Mutating a nanobody against dihydroneopterin aldolase

The target is 7,8-dihydroneopterin aldolase from Actinomycetes: MDKIILTGISAVGFHGVHDFERKNGQSFSVDVEIGLDLSKAGKNDELNQTIDYSLVVGMVINILTGPPVNLIEKVAELISEDILKNFMQAKSVSVVIHKPEAPVGAQILDVAVRIERVR

The starting nanobody, numbered sequentially along its chain, is: QVQLQESGGGLVEAGGSLRLSCLGSGLITRYDAVGWFRQAPGKEREFVASIDRNGLYTNYADSVKGRFTISRDNAKNTVYLQMSSLKPEDTAVYYCAGIGGRRGAVWGQGTQVTVSS

A model of the two together, with the target as the first chain:
Amino acid sequence: MDKIILTGISAVGFHGVHDFERKNGQSFSVDVEIGLDLSKAGKNDELNQTIDYSLVVGMVINILTGPPVNLIEKVAELISEDILKNFMQAKSVSVVIHKPEAPVGAQILDVAVRIERVR
Amino acid sequence: QVQLQESGGGLVEAGGSLRLSCLGSGLITRYDAVGWFRQAPGKEREFVASIDRNGLYTNYADSVKGRFTISRDNAKNTVYLQMSSLKPEDTAVYYCAGIGGRRGAVWGQGTQVTVSS
């Protein structure tokens, strides 16, 4: 299945269970893959036959900078739900959210969650 | 050096209205979003509302939906919080936050809102 791939969509957010996360914020990044048939858009050069990826970026940033939630799993779920709700052409969505500053009590390079949802 | 300045707080009777303003010394369009947060005495700072750079997305805490409206005027470099049907539990220091652009958030100094019964 063809895919639109967006890598490293980044913003500051307040998601997390700890008070200092809710007060200070931290950087999150998101990778999105959207499954759809791109053959018609590629043949015809028509925007309405694909998904405008600039709108997807805006949607992701809005969720990252928006109301805090506890779990990055929930952030990923909100992103996937919004993509499938707003872009009927999307057949599937894969979301990876990265929380490299997660307070896990050890030296670690990244904490990430990947979810996949299909229509 | 203050980058965001809140104004418009004060004392108001329950059921009343106030409009808060957040004026940036630099362009507020540099942030991905501007938000309002509040902190009552002895409580954690909580999210109230946010608006994205272009005004396409607005978000509200459940406790204020239908009563508060966030807006922005980029020509005046200002974000507003219109508060209506105010309740004593809305009493707090209200902070404006510039979200994005740099690590963490940029906070204003806060403006007190006191709602009396």

All structures and outcomes here are computed predictions, and none has been tested by experiment.

Round 1 puts arginine in place of the binder's Ser50 in CDR2 and lysine in place of Gly104 in CDR3. Predicted binding goes down sharply. Ser50 only grazes the target's Thr65 and Gly66, and Gly104 its Val12 and Asn24, while the variant has no reliable binding pose. Long, positively charged side chains may not fit here, though either mutation could be responsible.

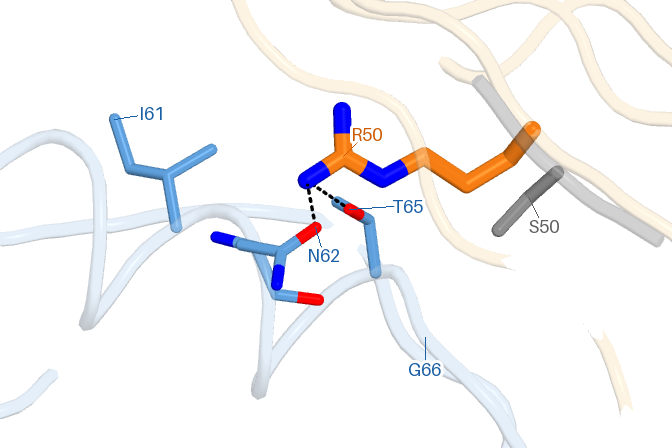
Arginine in place of Ser50 near the target's Ile61, Asn62, Thr65 and Gly66, with the old side chain gray, the new one orange and target residues blue. In every panel, a dashed line is a polar contact in that particular model; only those that persist from model to model count as bonds in the text.

Round 2 returns to the starting design and tries glutamine in place of Asn59 in CDR2. The binder is expected to attach much less firmly. Asn59 hydrogen-bonds to the target's Asn62 and rests against Pro67, whereas the variant cannot be placed with confidence. Glutamine offers the same amide one carbon farther out, so reach seems to matter.

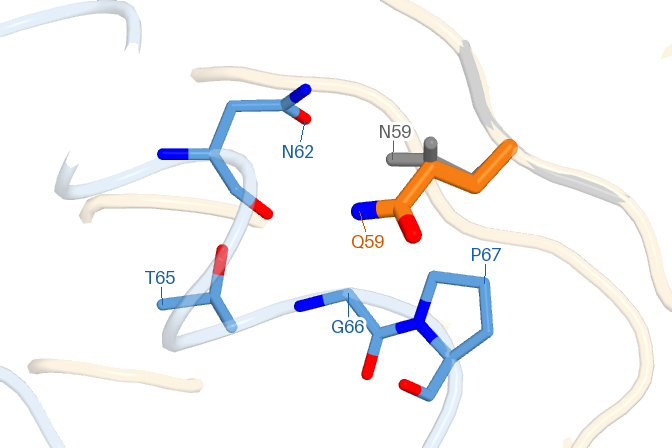
Glutamine in place of Asn59, laid onto the earlier pose beside the target's Asn62, Thr65, Gly66 and Pro67.

Round 3 combines serine in place of Tyr57 with threonine in place of Asn59, both in CDR2. This variant loses much of its predicted affinity. The tyrosine covers Gly58, Met59 and Asn62 on a target helix, and no dependable pose emerges after the change. Removing a broad ring and the neighboring amide together probably leaves the loop little to hold with.

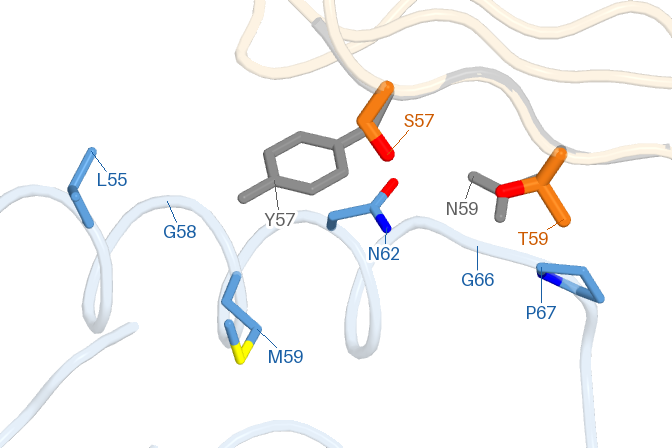
Serine in place of Tyr57 and threonine in place of Asn59, laid onto the earlier pose by the target's Gly58, Met59, Asn62 and Pro67.

Round 4 tests asparagine in place of Gly100 in CDR3. Modelled binding is badly impaired. The glycine just brushes Val12 on a target strand, and the variant finds no convincing pose. So light a contact does not explain the loss, but the loop may need glycine's small size or backbone freedom.

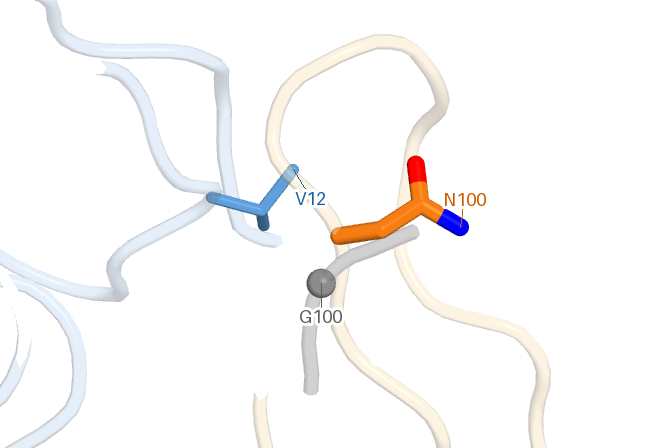
Asparagine in place of Gly100, with the target's Val12.

In round 5, with arginine in place of Asn59, predicted binding falls steeply. The asparagine's hydrogen bond to the target's Asn62 and contact with Pro67 give way to an uncertain pose. Arginine can donate hydrogen bonds too, but is probably too long to use the same partner.

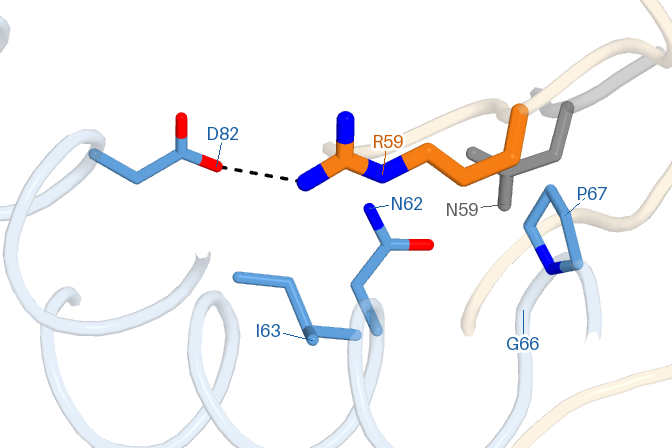
Arginine in place of Asn59 among the target's Asn62, Ile63, Gly66, Pro67 and Asp82.

Round 6 introduces leucine in place of Asp32 in CDR1. The binder is predicted to attach far more firmly, and this becomes the best design so far. The aspartate lies against the target's Ile61, a poor neighbor for a charge. Leucine keeps that contact and also reaches Ala11, plausibly giving both a better, nonpolar partner. Elsewhere, the binder's Gly101 forms a backbone-to-backbone hydrogen bond with Ala11, and its Arg45 bonds to the backbone of the target's Lys23.

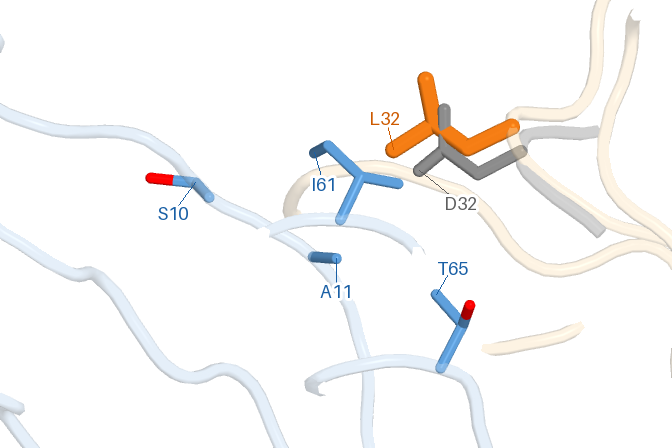
Leucine in place of Asp32, with the target's Ser10, Ala11, Ile61 and Thr65.

Round 7 keeps Leu32 and adds methionine in place of Ser50 and lysine in place of Gly100. The variant suffers a large loss of computed affinity. Methionine only skims the target's Thr65. In the best design so far, Gly100 makes a backbone hydrogen bond with the target's Val12, but lysine holds no stable contact. The Leu32 contact and Gly101 bond with Ala11 also go, though the binder's Asn59 gains contact with Gly66 and the Asn62 backbone. A disturbed CDR3 is a likely cause, but the two mutations cannot be separated.

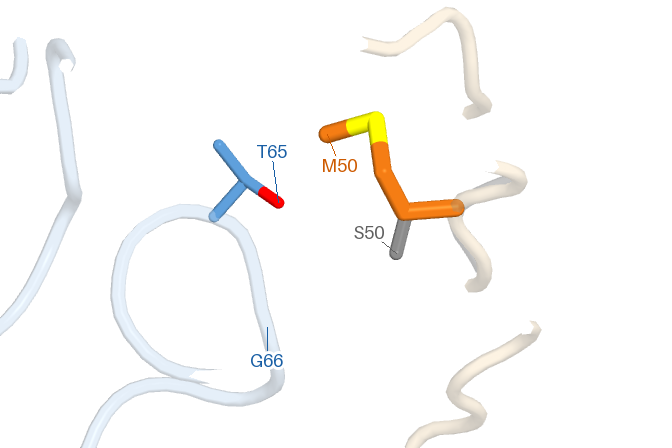
Methionine in place of Ser50, next to the target's Thr65 and Gly66.

Round 8 places isoleucine instead of Asp52 in CDR2 of the Leu32 design. Predicted binding is improved, making this the best design so far. The aspartate has no lasting contact, while isoleucine settles against Gly58, Ile61 and Asn62, apparently covering an unused part of the target helix. The binder's Tyr57 and Asn59 gain hydrogen bonds to the backbone of Leu55 and Asn62 respectively, and the Gly101 backbone bonds to the target's Ser27. Leu32 gives up its contact with Ile61, and the binder's Glu44 no longer presses against Asp19.

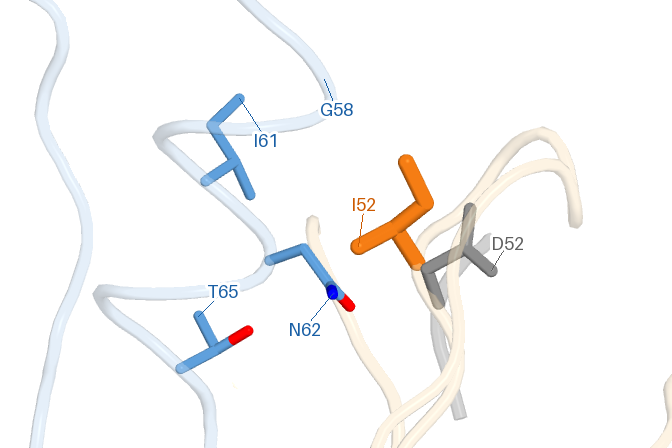
Isoleucine in place of Asp52, with the target's Gly58, Ile61, Asn62 and Thr65.

Round 9 builds on Leu32 and Ile52, with tryptophan in place of Leu32 and threonine in place of Ile99 in CDR3. Binding is predicted to go down a long way. Tryptophan meets the target's Ile61 instead of Ala11, and Ile52 loses its own contact with Ile61. Threonine trades the isoleucine's contacts with Val12 and Thr65 for a backbone bond to Val12, while Gly100 and Gly101 lose their bonds to Val12 and Ser27. The large ring may crowd its neighbors, although it is not tested alone.

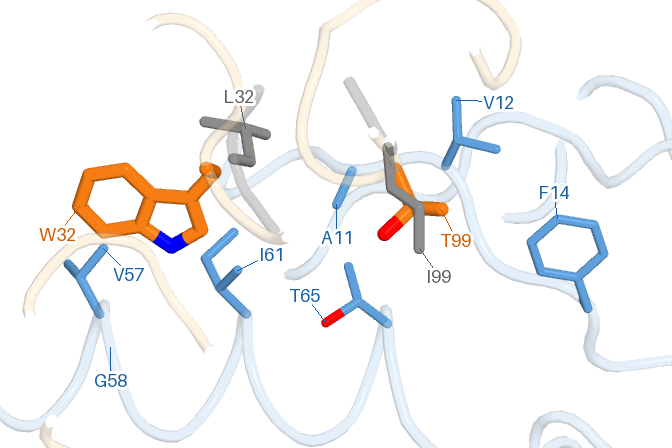
Tryptophan in place of Leu32 and threonine in place of Ile99, with the target's Ala11, Val12, Phe14, Ile61 and Thr65.

Round 10 revisits asparagine in place of Gly100, now alongside Leu32 and Ile52. The binder is expected to hold less firmly than the best design so far. The backbone hydrogen bond with the target's Val12 survives, so the contacts do not account for the decline. The new side chain adds no interaction and may strain the loop.

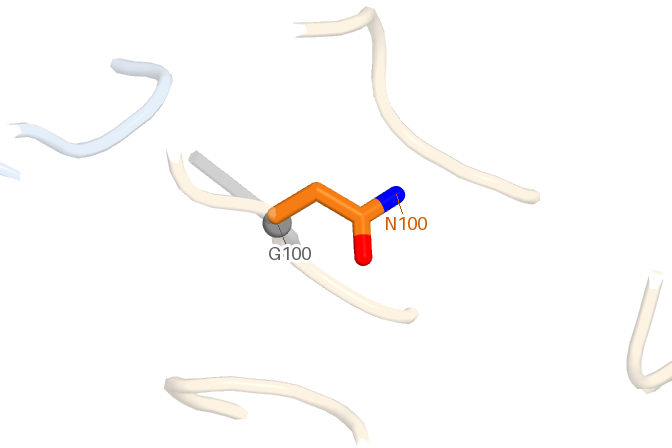
Asparagine in place of Gly100, with no target residue close enough to be drawn.

Round 11 uses threonine in place of Gly100, and the variant loses predicted affinity. The backbone bond to the target's Val12 again remains, and the binder's Ile99 even gains contact with Phe14. With asparagine, threonine and lysine all failing to help, a preference for glycine's flexible backbone is a reasonable inference.

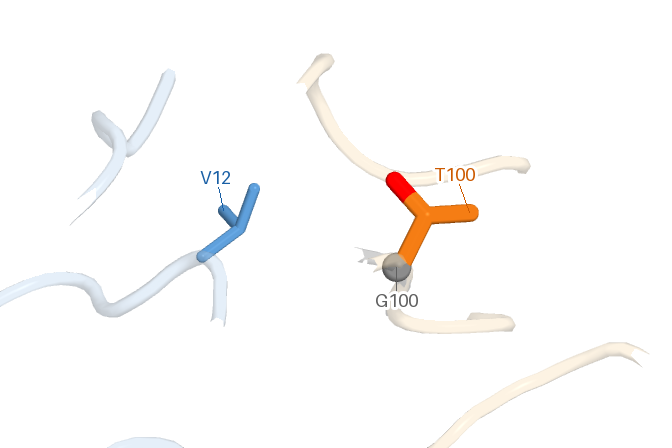
Threonine in place of Gly100, beside the target's Val12.

Round 12 pairs glycine in place of Ala33 in CDR1 with arginine in place of Asn59. Computed binding is severely impaired. Ala33 touches the target's Thr65, and Asn59 bonds to both the side chain and backbone of Asn62 while lying against Gly66 and Pro67. The variant has no trustworthy pose. Arginine alone does similar harm in round 5, so the glycine's share is unknown.

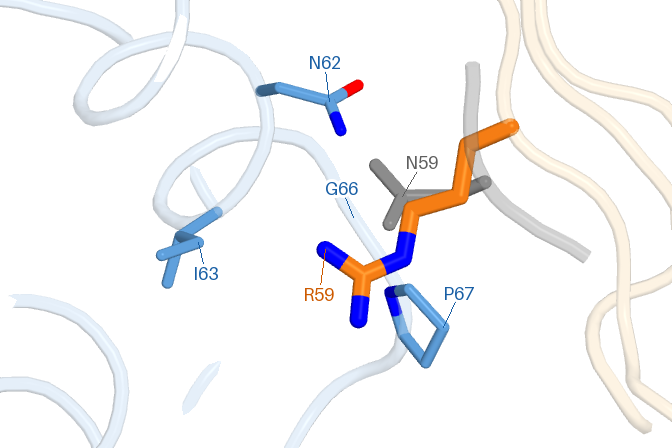
Arginine in place of Asn59, with the target's Asn62, Ile63, Gly66 and Pro67.

Round 13 makes two CDR3 mutations, threonine in place of Ile99 and alanine in place of Gly101. Predicted binding goes up, and both join Leu32 and Ile52 in the best design so far. Threonine keeps the contact with the target's Val12 and exchanges Thr65 for Phe14. Alanine retains the backbone bond to Ser27 and adds contact with Ser10. Farther along the binder, Ala105 meets Phe14 and makes a backbone bond with Asn24, and Trp107 bonds to the backbone of Lys23. The loop seems to sit more closely, though neither mutation can take the credit alone. Thr99 is evidently tolerated here, which casts more suspicion on the tryptophan of round 9.

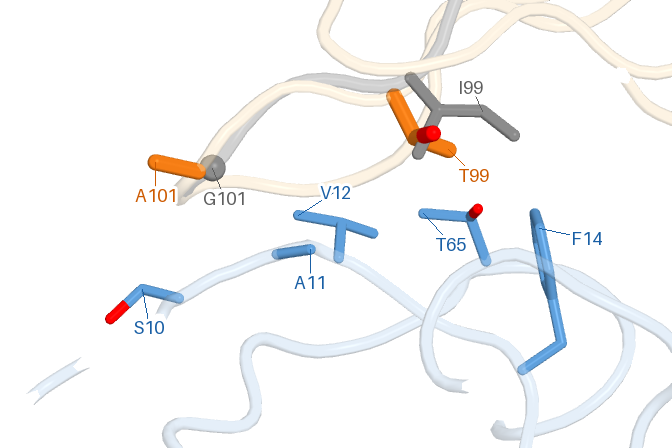
Threonine in place of Ile99 and alanine in place of Gly101, with the target's Ser10, Ala11, Val12, Phe14 and Thr65.

Round 14 tries proline in place of Tyr57 and tryptophan in place of Asn59. The binder is predicted to attach much more weakly. The original pair spans the target from Leu55 to Pro67, with hydrogen bonds to Leu55 and Asn62, and without it no credible pose is found. Proline lacks the tyrosine's reach and hydroxyl, and tryptophan is probably too bulky for the asparagine's site. Either could be enough.

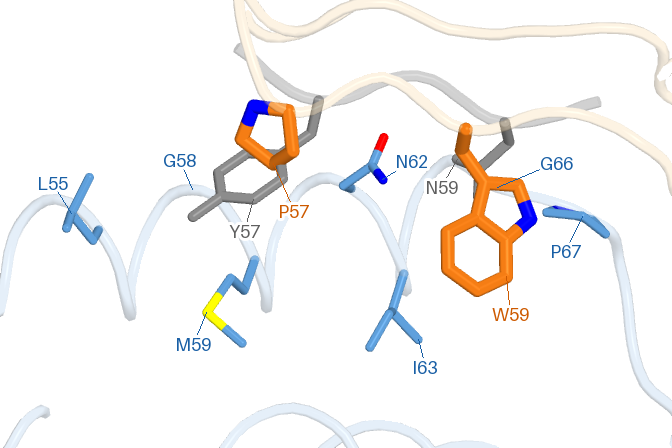
Proline in place of Tyr57 and tryptophan in place of Asn59, near the target's Leu55, Gly58, Met59, Asn62 and Pro67.

Round 15 substitutes aspartate in place of Asn59, and modelled affinity drops. Aspartate still touches the target's Pro67 but loses Gly66 and the hydrogen bonds to Asn62. The bonds from the binder's Ala105 to Asn24 and Trp107 to Lys23 disappear too. Aspartate matches asparagine in size but is charged and cannot donate a side-chain hydrogen bond, which suggests that this site needs the amide as well as the right length.

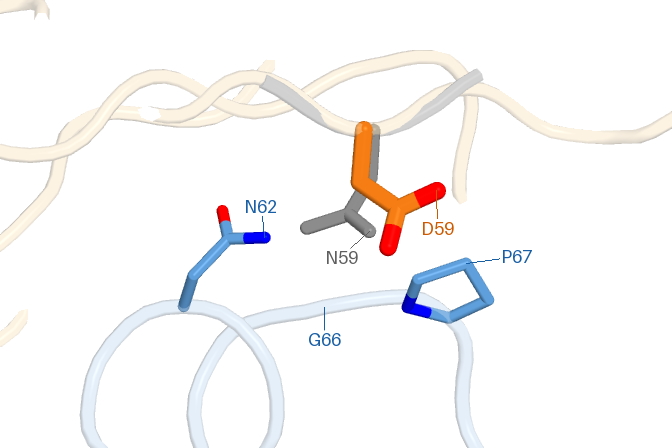
Aspartate in place of Asn59, with the target's Asn62, Gly66 and Pro67.

Round 16 brings arginine in place of Ala33 and tyrosine in place of Arg102 in CDR3. Predicted binding is greatly impaired. Arg33 keeps the contact with the target's Thr65 and hydrogen-bonds to it and to Asn62, while Tyr102, like the arginine before it, hardly meets the target. The binder shifts, however. Its Leu32 reaches Thr65, and its Arg103 meets Gln26 and forms a salt bridge with Glu101, but the framework's Phe37 and Phe47 lose Phe14 and Gly66. The new polar contacts seem not to repay the displacement, whichever mutation causes it.

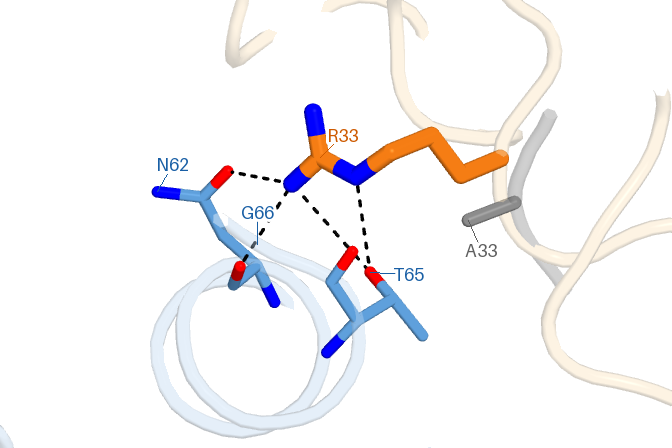
Arginine in place of Ala33, with the target's Asn62, Thr65 and Gly66.

The best design overall comes from round 13 and carries Leu32, Ile52, Thr99 and Ala101. Its modelled interface is confident, and it is predicted to bind far better than the starting design. Its sequence is: QVQLQESGGGLVEAGGSLRLSCLGSGLITRYLAVGWFRQAPGKEREFVASIIRNGLYTNYADSVKGRFTISRDNAKNTVYLQMSSLKPEDTAVYYCAGTGARRGAVWGQGTQVTVSS

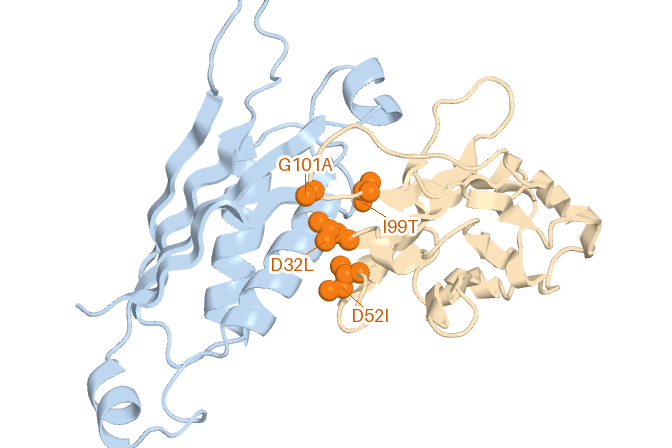
The final complex, with the target pale blue, the binder pale orange and the side chains that differ from the start as orange spheres.

For this target, the predictions favor medium-sized nonpolar side chains over aspartate at binder positions 32 and 52, with leucine against the target's Ala11 and isoleucine against Gly58, Ile61 and Asn62. Along that same helix, they favor keeping Tyr57 over Gly58 and Met59, a small Ala33 at Thr65, and especially Asn59, whose short, neutral amide bonds to Asn62.

In CDR3 they favor small residues that let the backbone approach the target's strands: Thr99 at Val12 and Phe14, Gly100 bonded to Val12, Ala101 at Ser10 and Ser27, and Ala105 at Phe14 and Asn24. Framework aromatics complete the interface, with Phe37 and Trp107 on Phe14 and Phe47 on Gly66, Pro67 and Pro68, although these positions are never mutated.

The predictions argue against lengthening or charging position 59 and against adding a side chain at position 100. Less certainly, because the evidence comes from paired mutations, they argue against tryptophan at 32, long side chains at 33 or 50, and removing the ring at 57. Extra hydrogen bonds do not appear worthwhile if they come with a shift that pulls the framework off the target.